The starting design was an antibody Fv modelled against the bacterial spore protein SP21. All structures and binding outcomes described here were computed, and none was measured.

Target sequence: MRYRRLTYTYTVTTSLPPWETFARPSVPPTHAWRPDADVFETREAYTVIVDLAGVTEDEVELLLYPNALVVQGARRPPRQEADGVYHVAGIRYGPFRLEVGFASAVVAERVTAHLERGMLRIELPKVGGAR

Starting design: VH: QVQLQQSDAELVKPGASVKISCKASGYKFIISLEHWVKQKPEQGLEWIGYIKTDSGKTKYNEKFKGKATLTADKSSSTAYMQLNSLTSEDSAVYFCKMLFLPYWGQGTTLTVSS VL: DIVMTQSQKFMSTSLGNRVSVTCKASQNVDFFLAWFQQKPGQSPKTLIYSTSVRSSGVPDRFTGSGSGTDFTLTINNVQSEDLAEYFCQQSYSYPYTFGGGTKLEIK

In silico complex, binder last:
Amino acid sequence: MRYRRLTYTYTVTTSLPPWETFARPSVPPTHAWRPDADVFETREAYTVIVDLAGVTEDEVELLLYPNALVVQGARRPPRQEADGVYHVAGIRYGPFRLEVGFASAVVAERVTAHLERGMLRIELPKVGGAR
Amino acid sequence: QVQLQQSDAELVKPGASVKISCKASGYKFIISLEHWVKQKPEQGLEWIGYIKTDSGKTKYNEKFKGKATLTADKSSSTAYMQLNSLTSEDSAVYFCKMLFLPYWGQGTTLTVSS
Amino acid sequence: DIVMTQSQKFMSTSLGNRVSVTCKASQNVDFFLAWFQQKPGQSPKTLIYSTSVRSSGVPDRFTGSGSGTDFTLTINNVQSEDLAEYFCQQSYSYPYTFGGGTKLEIK
């Protein structure tokens, strides 16, 4: 028994593709997106690395609680011509927020952070880590 | 809880200068953009500028260049705004605030009177 | 400079009603639009940022919507504590600019 497939129809459209519904440029976010991050720990310190590619130093703030870190800001979408269309729009833009909890307290006065090549690196020395 | 505590109200004469402080307490700000806003009842809210308290980098609204000078002291977690050559047009409530975090100072009322 | 216009300077409503405060930008600000609440004698409080994201501790009855140039703050089930002035602000380009404010009264 053979099945005969009918002709495939391909439609080329200038409309936004179906996958854009999760990252549409003109649709406001309902929640801040969460940056990818690594949390590394030694006996003496935590190191937090946050992927903030495309974020400038003027677009991010860090707040340190006794046992937690908050990273908050926004990633701006590129400006585009009004008569253009996206075929793929997978990059997360708009407000972001990351909250990282720690089991050990950190020495706030010794915390350092810098943004380089889109990576935010945060060093958090632990209380009582040195002997 | 995070709190931005501003200095007390000021009554000053025309031509003087004033320095308004904004101190963060309750938490440590590691990277902070301290924005300053002027409020007059009839003119609404105006953005003055910001300072990054970690680097000292500033940006000003052109309207306030020469009028306002923003500085910060990292060790005390305190930002400052100095207003120069005061006139009655500078009488307002001045707020500090963070950009992305939702914290505002309580406001500092400045009255410039002869 | 981007001009932010709140065409309604005053609004009156009753407890439990739904109200909408509008804000129009003179240029596209994408979704970089915040809403602030200022009660009499108090500093402003951030309600909504990035058009539709509620700040921590803000009740669900406050919602933000819009994009580009036209924005709305909606207050459902208005409570007596909602007596305040409401401002929009764009943070798309410098200088950041505020709307003129909308005062909400509750009958």

Numbering is sequential along each chain. Antibody residues are marked HC (heavy chain) or LC (light chain), and unmarked residues belong to the target.

CDR-H1 lay along a target strand, with backbone hydrogen bonds from HC Lys28 to Leu64 and from HC Ile30 and Ile31 to Leu62. CDR-H3 gathered around Glu61, and CDR-H2 faced the acidic pair Glu57 and Asp58. The light chain met loops around Pro29 and Arg76, as well as Pro95. Each trial modified the parent sequence, meaning the best design up to that point.

## Trial 1

HC Leu99 to Asn was paired with HC Phe100 to Arg. Both original residues made backbone hydrogen bonds to Glu61, and the phenylalanine also packed against residues 59–61 and 72–74. Computed binding was essentially unchanged, and the parent sequence was kept. Both bonds to Glu61 disappeared, but HC Arg100 still lay against residues 72–74 and bonded to the Gly73 backbone, perhaps compensating.

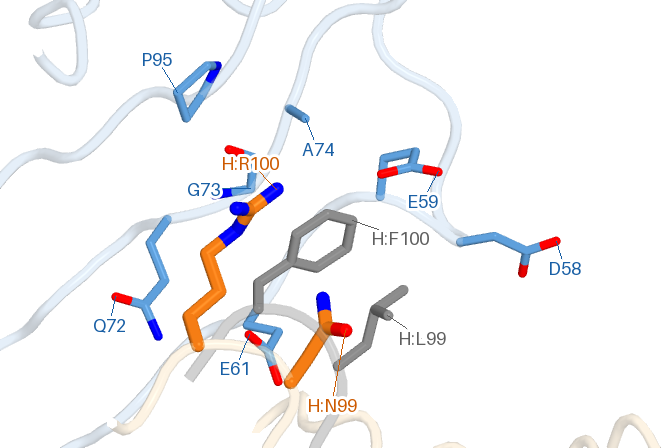
HC Phe100 to Arg and HC Leu99 to Asn near Glu61 and residues 72–74, with old side chains gray, new ones orange and target residues blue. Each close-up shows one of several predicted models, with close polar atoms joined by dashes; some don't hold up in repeat predictions, and the text doesn't count them.

## Trial 2

The substitutions were HC Phe100 to Trp, at the same patch, and LC Phe32 to Met, where the ring had rested on Arg76 and Pro77. The pair was predicted to be neutral and was not retained. Tryptophan preserved the packing and added a hydrogen bond to the Asp58 backbone, whereas methionine only grazed Arg76. A gain may have offset a loss.

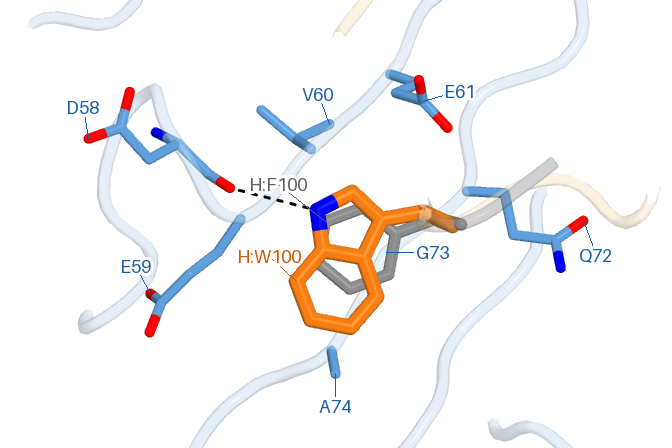
HC Phe100 to Trp beside residues 58–61 and 72–74.

## Trial 3

HC Lys28 to Thr replaced a side chain touching Leu64 and Ala108, and HC Leu101 to Ala replaced one touching Gln72. This design ranked higher and became the parent sequence. Both positions kept their backbone hydrogen bonds, to Leu64 and Glu61 respectively, while shedding some packing. Smaller side chains may have fitted more easily, although neither substitution was tested alone.

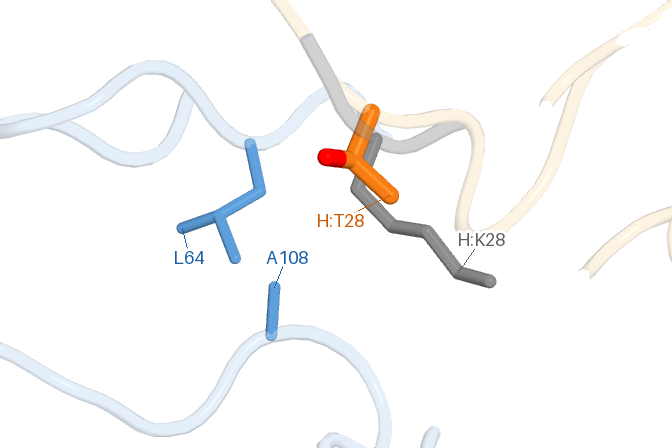
HC Lys28 to Thr with Leu64 and Ala108.

## Trial 4

HC Phe100 to Glu removed the ring spanning residues 59–61 and 72–74, and LC Tyr49 to Gln removed one packed against Pro95. Computed binding went down, so both were discarded. Glutamate packed only against Gln72 and Gly73, and glutamine found no stable partner. A carboxylate near Glu59 and Glu61 was plausibly repelled, but the lost tyrosine contact may also have contributed.

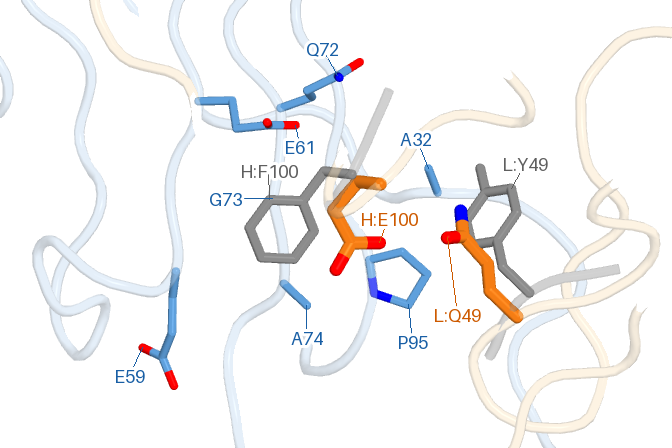
HC Phe100 to Glu and LC Tyr49 to Gln, with Glu59, Glu61, residues 72–74 and Pro95.

## Trial 5

LC Ser52 to Leu was combined with LC Ser91 to Thr. The serines had hydrogen-bonded to the Pro29 backbone and to Arg76, respectively. The variant scored level with the parent sequence, which stood. Leucine traded its predecessor's bond for packing on Pro28, Pro29 and Thr30, apparently an even exchange, and threonine kept the backbone bond to Arg76.

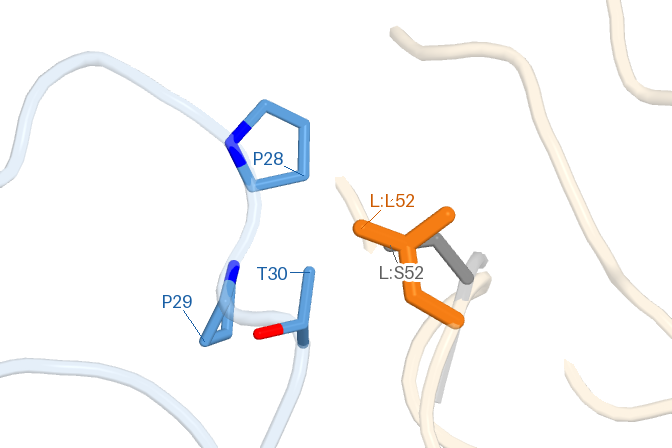
LC Ser52 to Leu with Pro28, Pro29 and Thr30.

## Trial 6

This trial introduced HC Ala101 to Ser and LC Thr51 to Ala. The former site had a backbone bond to Glu61, and the latter touched Pro28. The ranking barely moved, and neither was adopted. Serine bonded to Gln72 instead of Glu61, while alanine nearly lost contact with Pro28. Both sites seemed to tolerate small side chains.

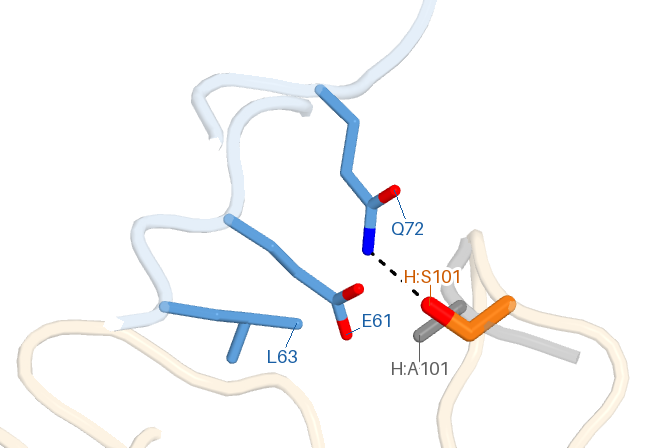
HC Ala101 to Ser with Glu61, Leu63 and Gln72.

## Trial 7

HC Thr28 to Trp and HC Ala101 to Lys enlarged two residues that made backbone bonds to Leu64 and Glu61, respectively. The combination was predicted to be deleterious and was dropped. Tryptophan kept its bond and added packing on Leu64. Lysine reached Leu63, Gln72 and Tyr65, but lost the Glu61 bond and sat near Arg97. Repulsion between these positive charges, or crowding at either site, may have outweighed the added contacts.

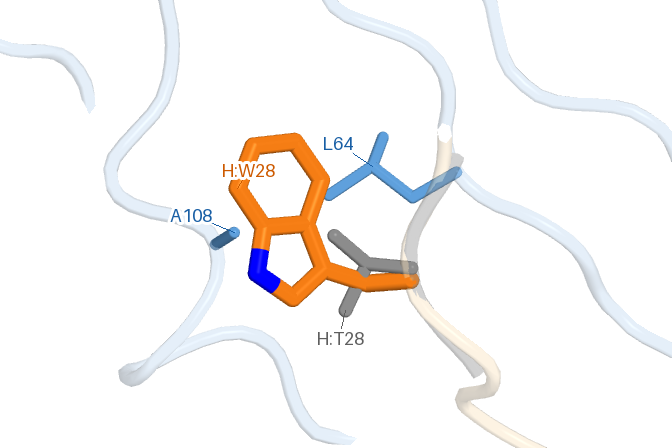
HC Thr28 to Trp with Leu64 and Ala108.

## Trial 8

HC Tyr50 to Lys altered a residue now only brushing Asp58, and LC Ser52 to Leu again replaced the partner of the Pro29 backbone. Computed binding held steady, leaving the parent sequence in place. Lysine formed a salt bridge with Asp58, and leucine packed as before. HC Lys52 lost its bond to the Glu57 backbone, possibly cancelling any benefit.

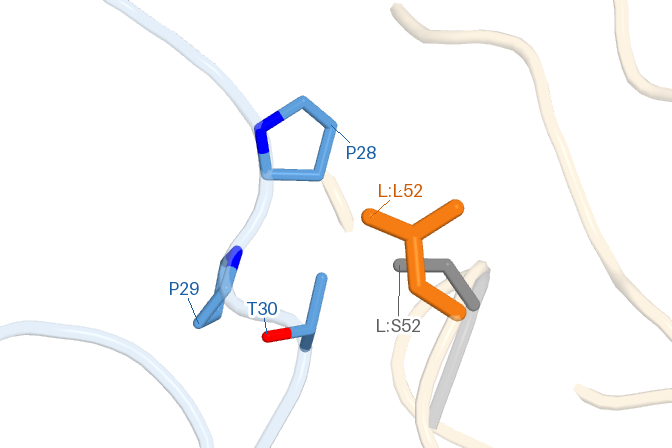
LC Ser52 to Leu against residues 28–30.

## Trial 9

HC Leu99 to Arg was made alongside LC Tyr92 to Asp. Leucine had a backbone bond to Glu61, and tyrosine had bonds to Arg76 and Arg79. The variant scored above the parent sequence and replaced it. Aspartate kept the backbone bond to Arg76 and formed salt bridges with both arginines, a plausible source of the gain. HC Arg99 retained the Glu61 bond but approached the like-charged Arg76, so its contribution was unclear.

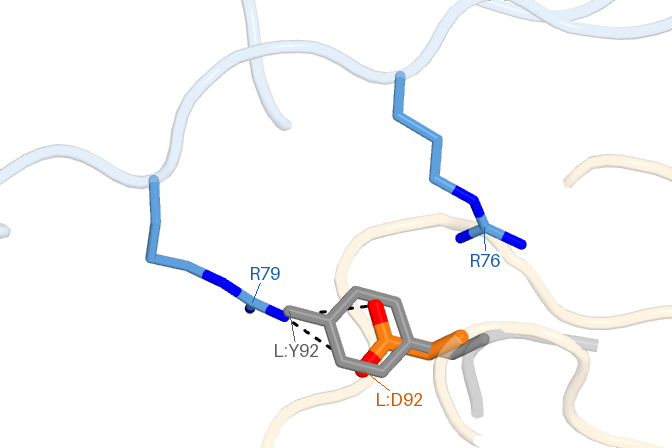
LC Tyr92 to Asp with Arg76 and Arg79.

## Trial 10

HC Leu33 to Ser shortened a side chain packed against Asp58 and Glu61, while HC Ala101 to Pro changed a residue bonded through its backbone to Glu61. The design ranked lower and was set aside. Serine hydrogen-bonded to Glu61 but lost the packing. Proline, which has no amide hydrogen to donate, touched only Leu63, and HC Arg99 also lost its Glu61 bond. Disruption around this glutamate was the likely cost.

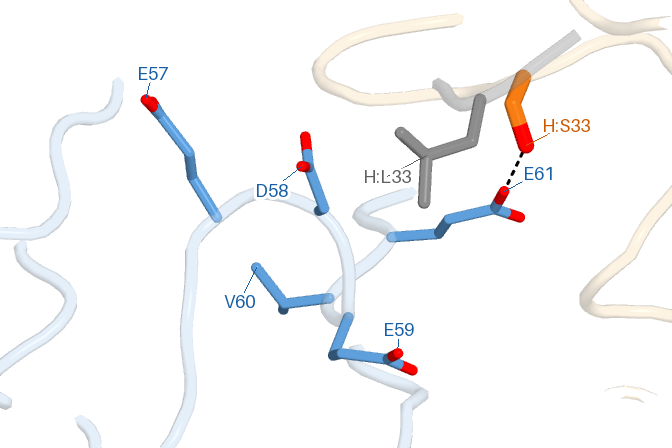
HC Leu33 to Ser beside residues 57–61.

## Trial 11

LC Tyr49 to Phe and LC Asp92 to Trp changed the residues contacting Pro95 and the Arg76/Arg79 pair, respectively. Together they were predicted to be neutral and were not carried forward. Phenylalanine still packed on Pro95. Tryptophan gave up the salt bridges but kept the backbone bond to Arg76 and packed on Pro77, suggesting that nonpolar contact could stand in for charge pairing.

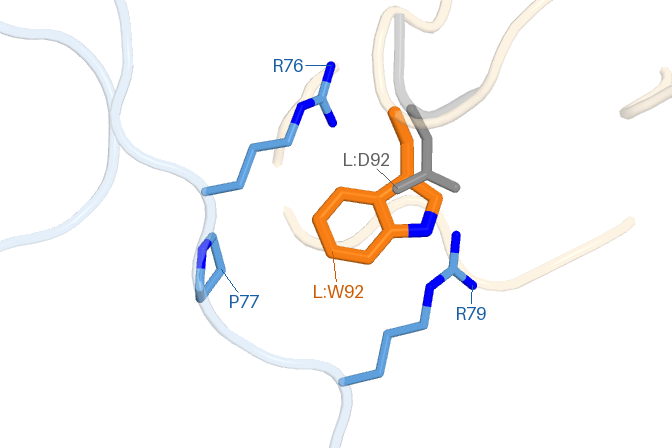
LC Asp92 to Trp with Arg76, Pro77 and Arg79.

## Trial 12

HC Ser32 to Ala was paired with HC Lys52 to His. Serine had scarcely touched Glu61, whereas lysine had packed on Glu57 and bonded to its backbone. Computed binding went up, and this design became the parent sequence. Alanine remained marginal, and histidine kept the packing without the bond. The contacts did not explain the improvement.

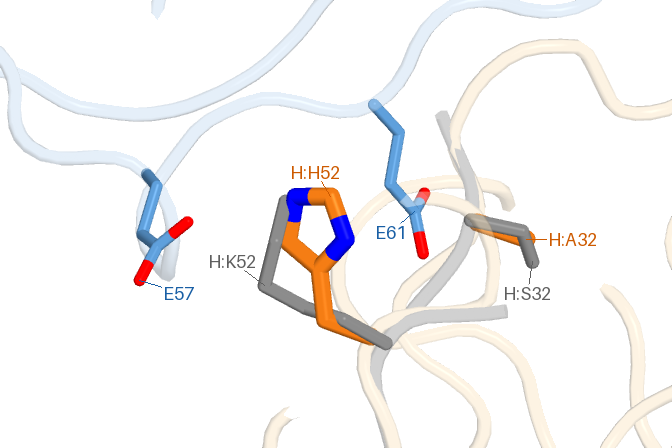
HC Lys52 to His and HC Ser32 to Ala with Glu57 and Glu61.

## Trial 13

HC Leu33 to Gly removed a side chain lying against Asp58, Glu59 and Glu61, and HC Arg99 to Leu restored the original residue at a site bonded to Glu61. The result scored below the parent sequence and was rejected. HC Leu99 kept its backbone bond, but glycine lost both the packing and its own bond to Glu61. As with serine, losing HC Leu33 probably hurt, although the reversion could have contributed.

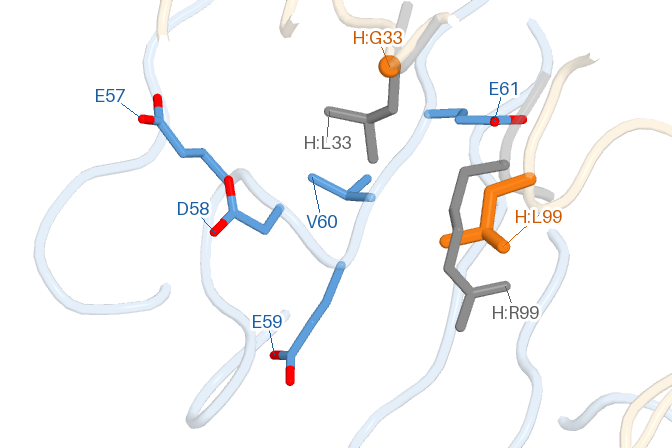
HC Leu33 to Gly and HC Arg99 to Leu near residues 57–61.

## Trial 14

LC Tyr49 to Ala and LC Val53 to Thr replaced residues packed against Pro95 and residues 29–31, respectively. The design ranked about the same, and the parent sequence was retained. Alanine made no lasting contact, and threonine touched only Thr30. These contacts therefore seemed dispensable, pointing to HC Glu100 as the likelier liability in trial 4.

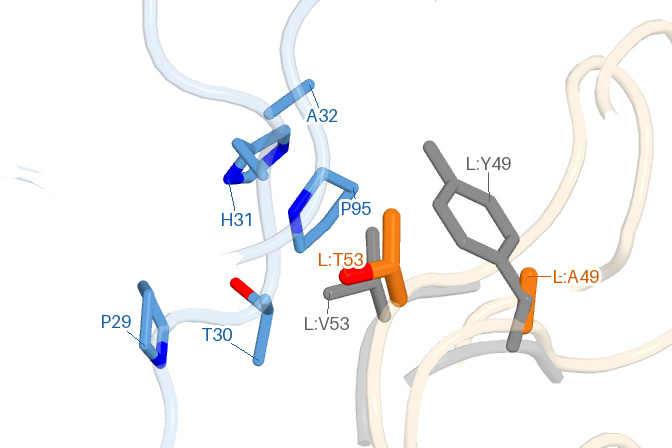
LC Val53 to Thr and LC Tyr49 to Ala with residues 29–32 and Pro95.

## Overall design and target preferences

The best design came from trial 12 and ranked far higher than the start, with a confidently predicted interface. It carried HC Lys28 to Thr, Ser32 to Ala, Lys52 to His, Leu99 to Arg and Leu101 to Ala, plus LC Tyr92 to Asp.

Final design: VH: QVQLQQSDAELVKPGASVKISCKASGYTFIIALEHWVKQKPEQGLEWIGYIHTDSGKTKYNEKFKGKATLTADKSSSTAYMQLNSLTSEDSAVYFCKMRFAPYWGQGTTLTVSS VL: DIVMTQSQKFMSTSLGNRVSVTCKASQNVDFFLAWFQQKPGQSPKTLIYSTSVRSSGVPDRFTGSGSGTDFTLTINNVQSEDLAEYFCQQSDSYPYTFGGGTKLEIK

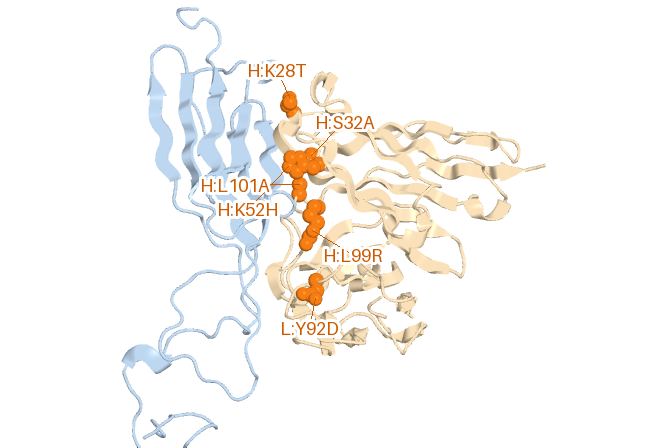
The final complex, with the target pale blue, the binder pale orange and side chains differing from the start as orange spheres.

Because substitutions came in pairs, preferences at single positions were inferred. The predictions favored an interface built on the Glu61–Tyr65 strand, with HC residues 28, 30 and 31 pairing with its backbone and HC residues 33 and 99–101 bonding to Glu61. They favored a compact threonine at HC 28, leucine at HC 33, and alanine or serine at HC 101. HC 100 suited a large aromatic residue or arginine, and the best design placed arginine at HC 99 and histidine at HC 52. Near Arg76 and Arg79, LC 92 accommodated aspartate or tryptophan, while LC 49 and 51–53 were permissive.

The predictions argued against glutamate at HC 100, truncation of HC Leu33, and lysine or proline at HC 101, and gave no support to added bulk at HC 28.